Mutating a nanobody against a Bacteroidota HMA domain-containing protein

The target is an HMA domain-containing protein from Bacteroidota, possibly just one domain of it.

Target sequence: MNFKTNIKCDACVAKVTPALNKTVGEGNWEVNLLVPERTLTVKTDANVPEMVAALKEVGYTAEKV

Starting nanobody (VHH): EVQLQESGGGLVQAGGSLRLSCAASGSIADYDILGWYRQAPGKQREVVAVIDDEGITNYVDSVKGRFTISRDNAKNTVYLQMNSLKPEDTAVYYCNVYSYETEEWAEWGKGTLVTVSS

This is the structural model for those sequences.
């Protein structure tokens, strides 16, 4: 599953990493900072609503594409 | 719409440096993402570096610490400073610009050839 995000830099990735690891799991996600969409790719359907909520709590948005 | 012209390529020995320029026919300040891309013979075009309207930069891992993207809005120009060049950097280099409002890229230019000899 792919999401548009406002994750803009490596420090932003570091800030969201605990939330992503806790919800969708380590190794099940990837952020591409080199495209305008700042695409978050998630390899599982499990806990996606929890992931979106956890990202919002730390100031980031994810919108399914 | 903006037109883009790349320059500054050439033949250089490994370990050398080049500075690429991308001259735009109009204001680059109207775009949200500016980038440099490259295409080696027989390969797909790949992203090298991007810079946004806040000045935040991101690089492909293979060029981190060696390449620096910058912009000069007053000159409508995007730059790529390439240091510690390797033969693997040999490619045609292109710039482009992207707008979130239109969700479109500009048309690609002709590019500028960079050849790094060993």
């Amino acid at each position: 599953m792919n999401f548009k995000t406002n994750i803009k830099c490596d420090a932003c990735v570091a800030k969201v990493t605990p939330a992503l690891n806790k919800t969708v799991g380590e190794g099940n996600w990837e952020v591409n900072l080199l495209v305008p969409e700042r695409t978050l790719t998630v390899k599982t359907d499990a806990n996606v609503p929890e992931m979106v909520a956890a990202l919002k709590e730390v100031g980031y948005t994810a919108e399914k594409v | 719409e903006v037109q883009l012209q790349e320059s500054g390529g050439g033949l250089v020995q490994a370990g050398g440096s080049l500075r690429l320029s991308c001259a735009a026919s109009g204001s680059i300040a109207d775009y949200d993402i500016l980038g440099w891309y490259r295409q080696a013979p027989g390969k797909q075009r790949e992203v090298v570096a991007v810079i946004d309207d806040e000045g935040i930069t991101n690089y492909v891992d293979s060029v981190k610490g060696r390449f620096t993207i910058s912009r000069d809005n007053a000159k409508n120009t995007v730059y790529l400073q390439m240091n510690s060049l390797k033969p693997e950097d040999t490619a045609v280099y292109y710039c482009n610009v992207y707008s979130y409002e239109t969700e479109e890229w500009a048309e690609w230019g002709k590019g500028t050839l960079v050849t790094v000899s060993s």

All structures and binding effects described here are computed, and none has been measured.

The first mutant adds E54D and W105L to the starting nanobody, our initial template. Due to these mutations, the predicted interaction is undermined. In CDR2, Asp54 keeps the salt bridge that Glu54 makes with target Lys8, but in CDR3, Leu105 loses the packing of Trp105 against target Pro36. The missing aromatic ring is the likelier cause, though neither mutation is tested alone.

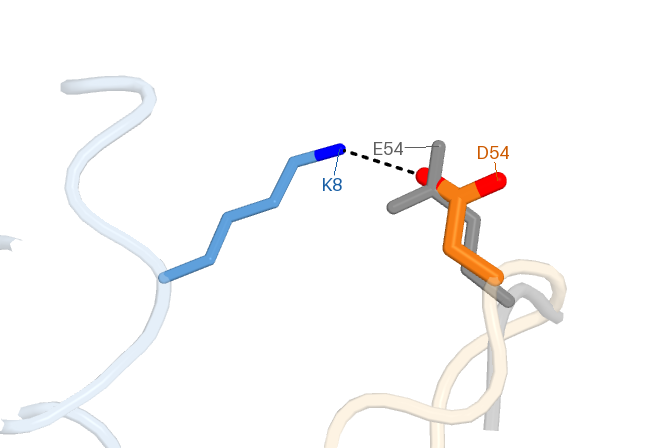
E54D beside target Lys8, with the old side chain in gray, the new one in orange and the target in blue. Here and below, any dashes link polar atoms that lie close in one sampled model; the text follows the consensus of the predictions, so the two can differ.

I33K with E54D is worth a look, because it is predicted to impair binding. Ile33 in CDR1 rests against target Pro36, and lysine brings a charge to that nonpolar contact. The mutant cannot be placed reliably on the target, so this explanation is an inference.

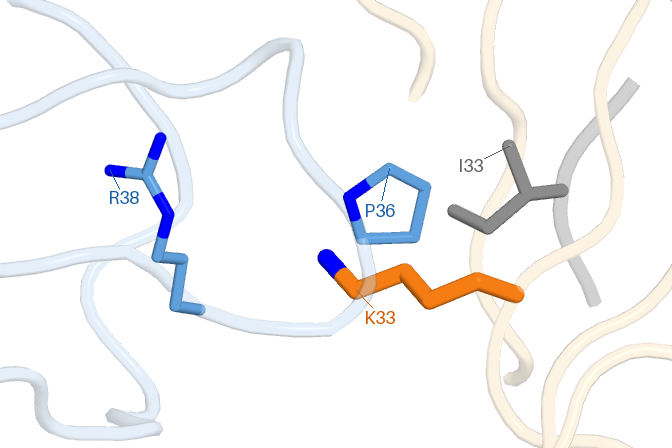
I33K with target Pro36 and Arg38.

As long as D52L and Y100L are included, the binder is expected to fall far short of the template. Its Asp52 forms a salt bridge with target Arg38, while its Tyr100 lies against target Pro36 and hydrogen-bonds to that residue's backbone. The new contacts are uncertain, but a leucine side chain can supply neither polar interaction.

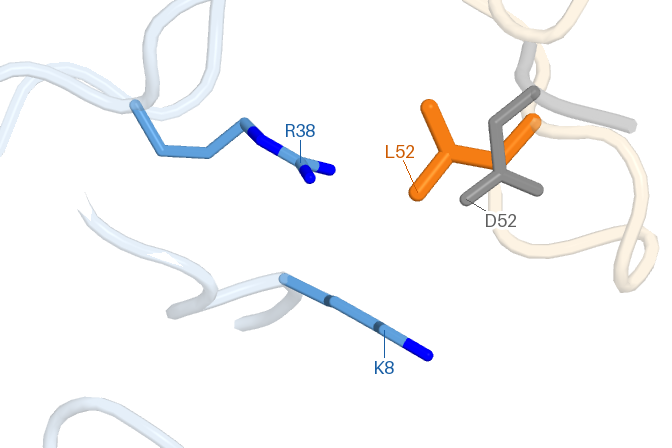
D52L with target Lys8 and Arg38.

The D52N and I56Y mutant is built from the same template, and is modelled as a much weaker binder. Asparagine keeps roughly the shape of Asp52 without the charge that pairs with target Arg38. Tyrosine adds bulk where Ile56 leans on target Lys8. With no dependable pose, either could be responsible.

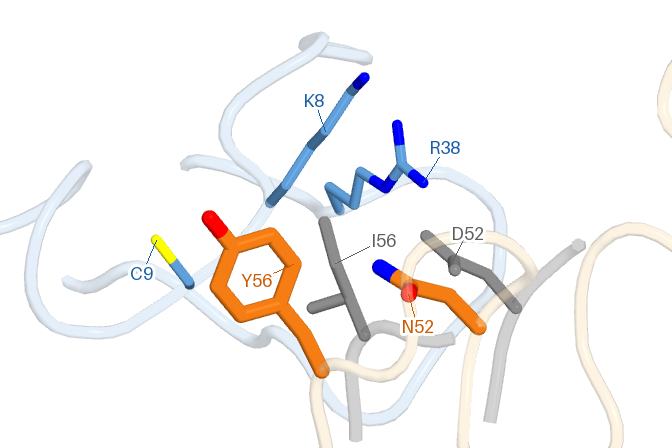
I56Y and D52N with target Lys8, Cys9 and Arg38.

Under I56M and E103L, interaction with the target is predicted to be disfavored. Flexible methionine replaces the branched Ile56 beside target Lys8, and leucine removes the charge of Glu103, which only grazes target Lys4. No clear binding geometry emerges to separate the two effects.

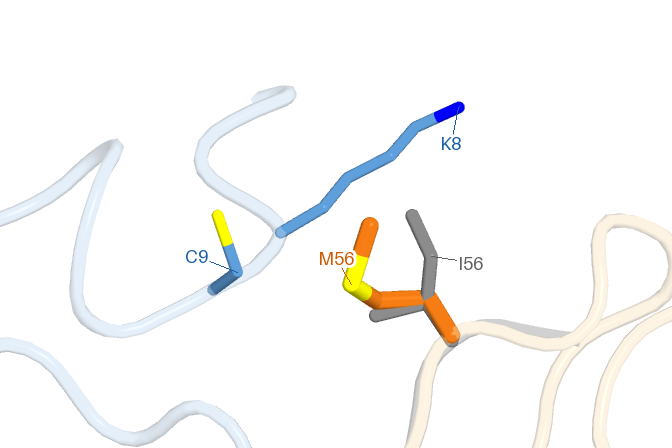
I56M with target Lys8 and Cys9.

For V50I with Y59T, both in CDR2, the computed effect is favorable for binding. Ile50 sits against target Leu34 as Val50 does, and Thr59, like Tyr59, only brushes that leucine. A slightly larger side chain at position 50 might fit more snugly, but the contacts do not explain the gain. This mutant becomes the template.

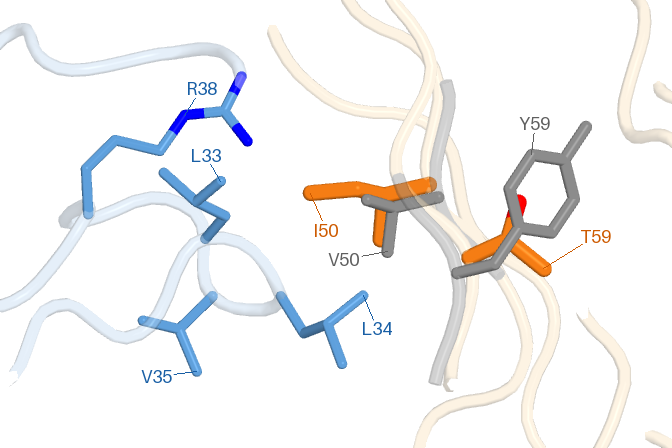
V50I and Y59T with target Leu33, Leu34, Val35 and Arg38.

Due to I50V and N58W, the modelled interaction is severely undermined. Position 50 merely returns to valine, whereas replacing Asn58 removes a side chain that hydrogen-bonds to the backbone of target Lys8 and nestles against target Leu33. Tryptophan may be too large for that role, although its placement is unresolved.

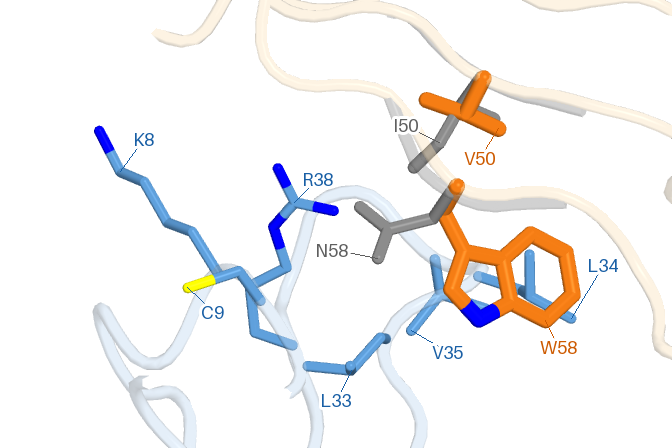
N58W and I50V laid onto the earlier design's pose, with target Lys8, Cys9, Leu33 and Leu34.

I33V with I50P deserves a look, because it is predicted to impair binding greatly. Valine shortens the side chain facing target Pro36. Proline replaces the one facing target Leu34 and, lacking a backbone NH, could distort the nanobody's strand. There is no trustworthy pose to check either idea against.

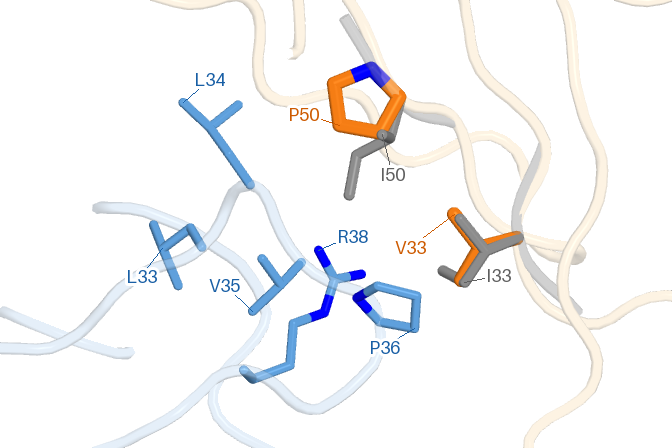
I50P and I33V laid onto the earlier design's pose, with target Leu33, Leu34, Val35 and Pro36.

As long as it carries I33T and I56L, the binder is expected to trail the template by a wide margin. Threonine is smaller and more polar than the isoleucine on target Pro36, and leucine shifts the branch point beside target Lys8. Both could loosen the packing, though the new contacts cannot be assigned.

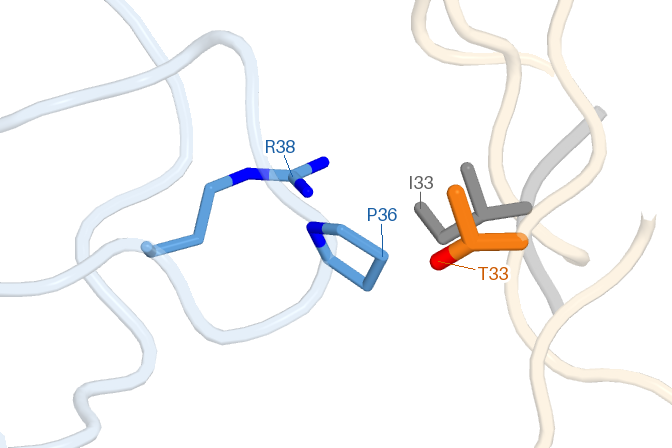
I33T with target Pro36 and Arg38.

Built from the same template, the I50V and W105F mutant is predicted to be far weaker. Where Ile50 presses on target Leu34, Val50 here only skims target Leu33 and Leu34. Phe105 still meets target Pro36, as Trp105 does. Shrinking both side chains together may leave too little nonpolar surface buried.

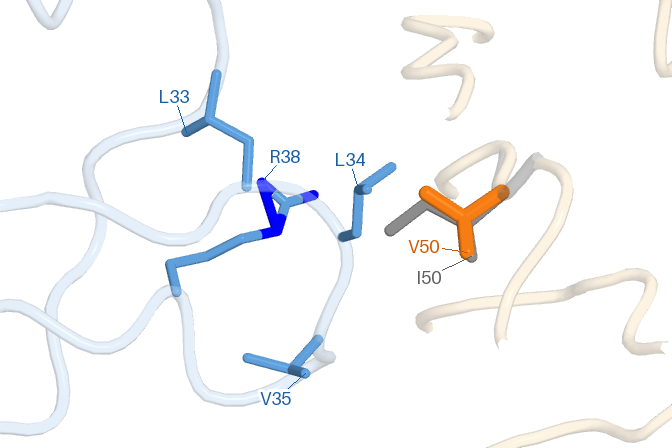
I50V with target Leu33, Leu34, Val35 and Arg38.

Under N58W and T59Y, binding is computed to be strongly disfavored, and no reliable pose is found. Position 59, which hardly reaches target Leu34, regains its original tyrosine, while Asn58 and its hydrogen bond to the target Lys8 backbone are again removed. Both Trp58 mutants fare badly, which casts suspicion on the tryptophan without isolating it.

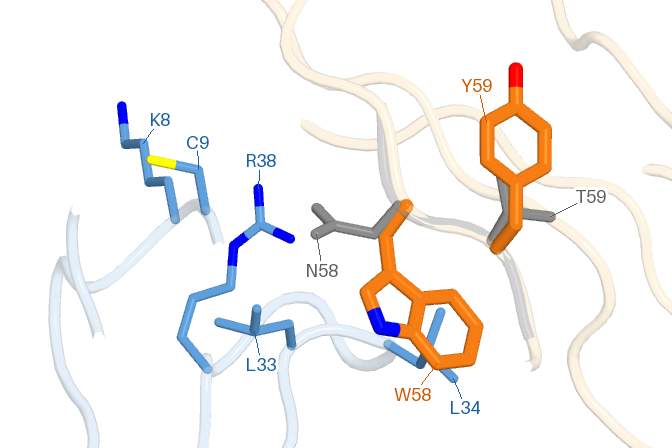
N58W and T59Y laid onto the earlier design's pose, with target Lys8, Cys9, Leu33 and Leu34.

For I33F with I50V, the predicted effect on binding is favorable. Ile33 reaches only target Pro36, whereas Phe33 spreads across target Leu34, Val35, Pro36 and Arg38. Val50 maintains the contact that Ile50 has with target Leu34. A broad ring covering more of this largely nonpolar loop is the plausible source of the gain, though the mutations arrive together. This becomes the template, carrying Phe33 and Thr59 with valine restored at position 50.

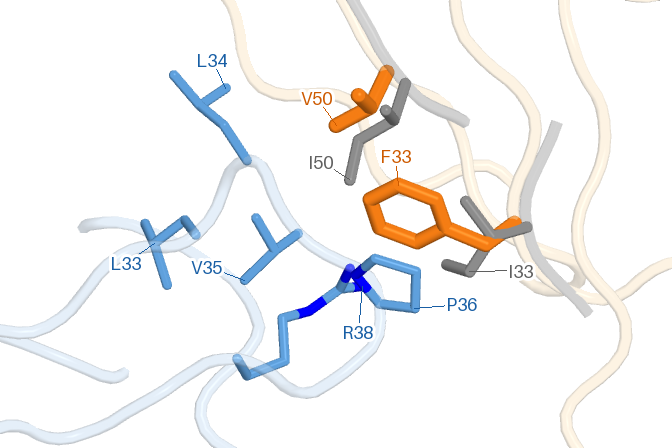
I33F and I50V with target Leu33, Leu34, Val35, Pro36 and Arg38.

Due to F33M and T59Y, the predicted interaction weakens. Met33 holds on to target Val35 and Pro36 but gives up target Leu34 and Arg38, while position 59 stays at the fringe of target Leu34. Methionine seems to cover the loop less well than a ring, although the return of Tyr59 may also count.

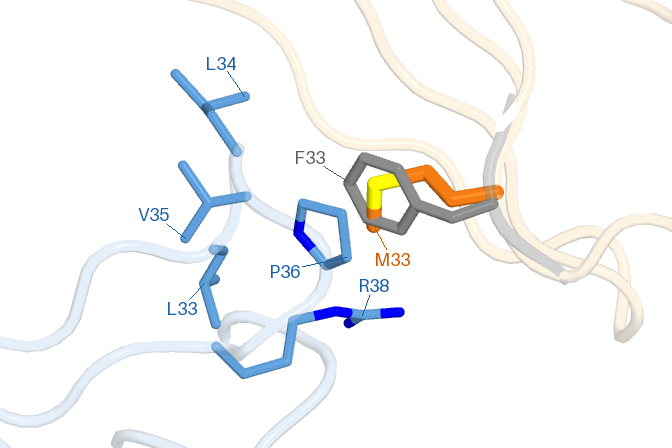
F33M with target Leu33, Leu34, Val35, Pro36 and Arg38.

Y98M with Y100D, both in CDR3, is worth examining, because it sharply impairs modelled binding. Met98 still lies against target Pro36, as Tyr98 does. Asp100 has no lasting contact, losing both the packing and the backbone hydrogen bond of Tyr100 at that proline, so it is probably the more costly mutation.

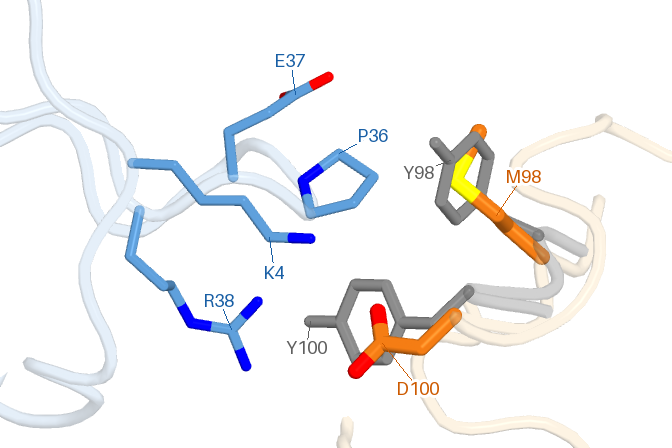
Y98M and Y100D with target Lys4, Pro36, Glu37 and Arg38.

With F33T and Y100W included, the binder is expected to underperform the template badly. Threonine is probably too small to span the target loop as Phe33 does. Tryptophan is aromatic, but it is bulkier than Tyr100 and lacks its hydroxyl. How this mutant would sit on the target is unclear.

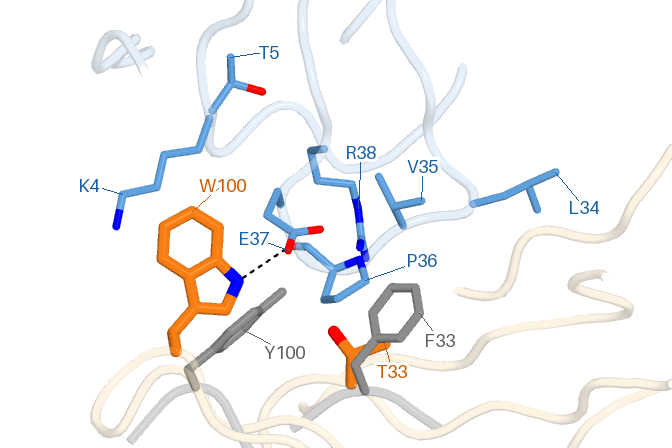
F33T and Y100W with target Leu34, Val35, Pro36, Glu37 and Arg38.

The F33L and E54F mutant comes from the same template, and is predicted to be much the weaker binder. The nanobody's Leu33 retains only the contact with target Pro36, and Phe54 trades the salt bridge to target Lys8 for a glancing touch. Lost coverage and lost charge pairing may both contribute.

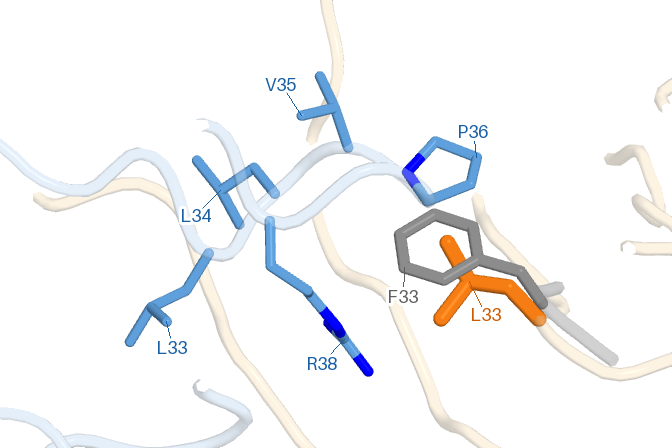
F33L with target Leu33, Leu34, Val35, Pro36 and Arg38.

Under E103R and E104R, predicted binding is essentially unaffected, and the template stays. In this template Glu103 forms a salt bridge with target Lys4, which Arg103 loses, while position 104 has no stable contact either way. The bridge appears dispensable, perhaps because exposed charge pairs gain little over contact with water.

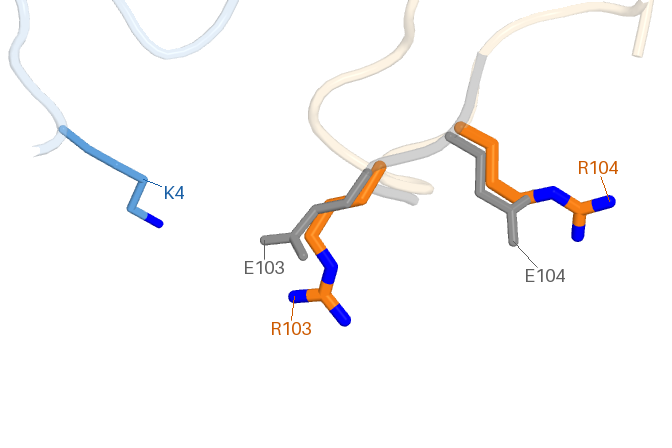
E103R and E104R with target Lys4.

The best design overall is the starting nanobody with I33F and Y59T. It is predicted to bind far better than the start, with moderate confidence in the modelled interface.

Final sequence: EVQLQESGGGLVQAGGSLRLSCAASGSIADYDFLGWYRQAPGKQREVVAVIDDEGITNTVDSVKGRFTISRDNAKNTVYLQMNSLKPEDTAVYYCNVYSYETEEWAEWGKGTLVTVSS

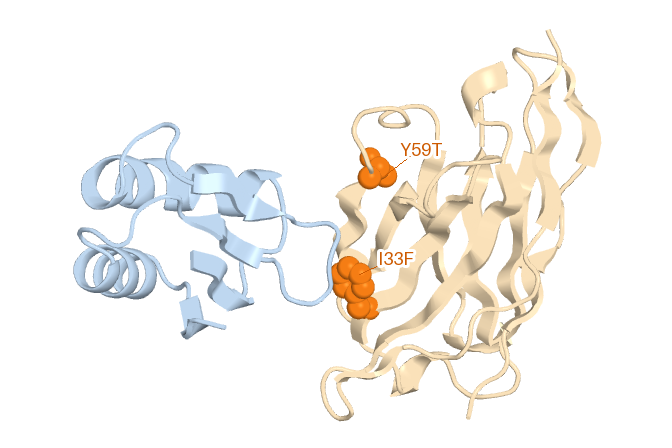
The whole final complex, with the target in pale blue, the binder in pale orange and the side chains changed by I33F and Y59T as orange spheres.

For this target, the predictions favor a binder that covers the loop from target Leu33 to Arg38 with nonpolar and aromatic side chains. On the nanobody, that means phenylalanine at position 33, with Tyr98, Tyr100 and Trp105 gathered around target Pro36 and Tyr100 also bonding to its backbone. Framework Val47 and a branched aliphatic residue at position 50, valine in the best design, meet target Leu34. The binder's Thr59 accompanies the gains, but its own contribution is unclear.

Around that patch, the favored designs keep acidic residues opposite the target's basic ones: binder Asp52 with target Arg38, and binder Glu54 with target Lys8. That lysine also takes packing from binder Ile56 and a backbone hydrogen bond from the small, polar binder Asn58. Binder Lys64 pairs with target Asp10, although, like binder Val47, it is never varied. Binder positions 103 and 104 tolerate charge reversal.

Since every mutant carries two mutations, the warnings for single positions are inferences. The predictions disfavor small, polar or charged residues at binder position 33, proline at 50, loss of the acid at 52 or 54, replacement of Ile56 or Tyr100, tryptophan at 58 and smaller side chains at 105.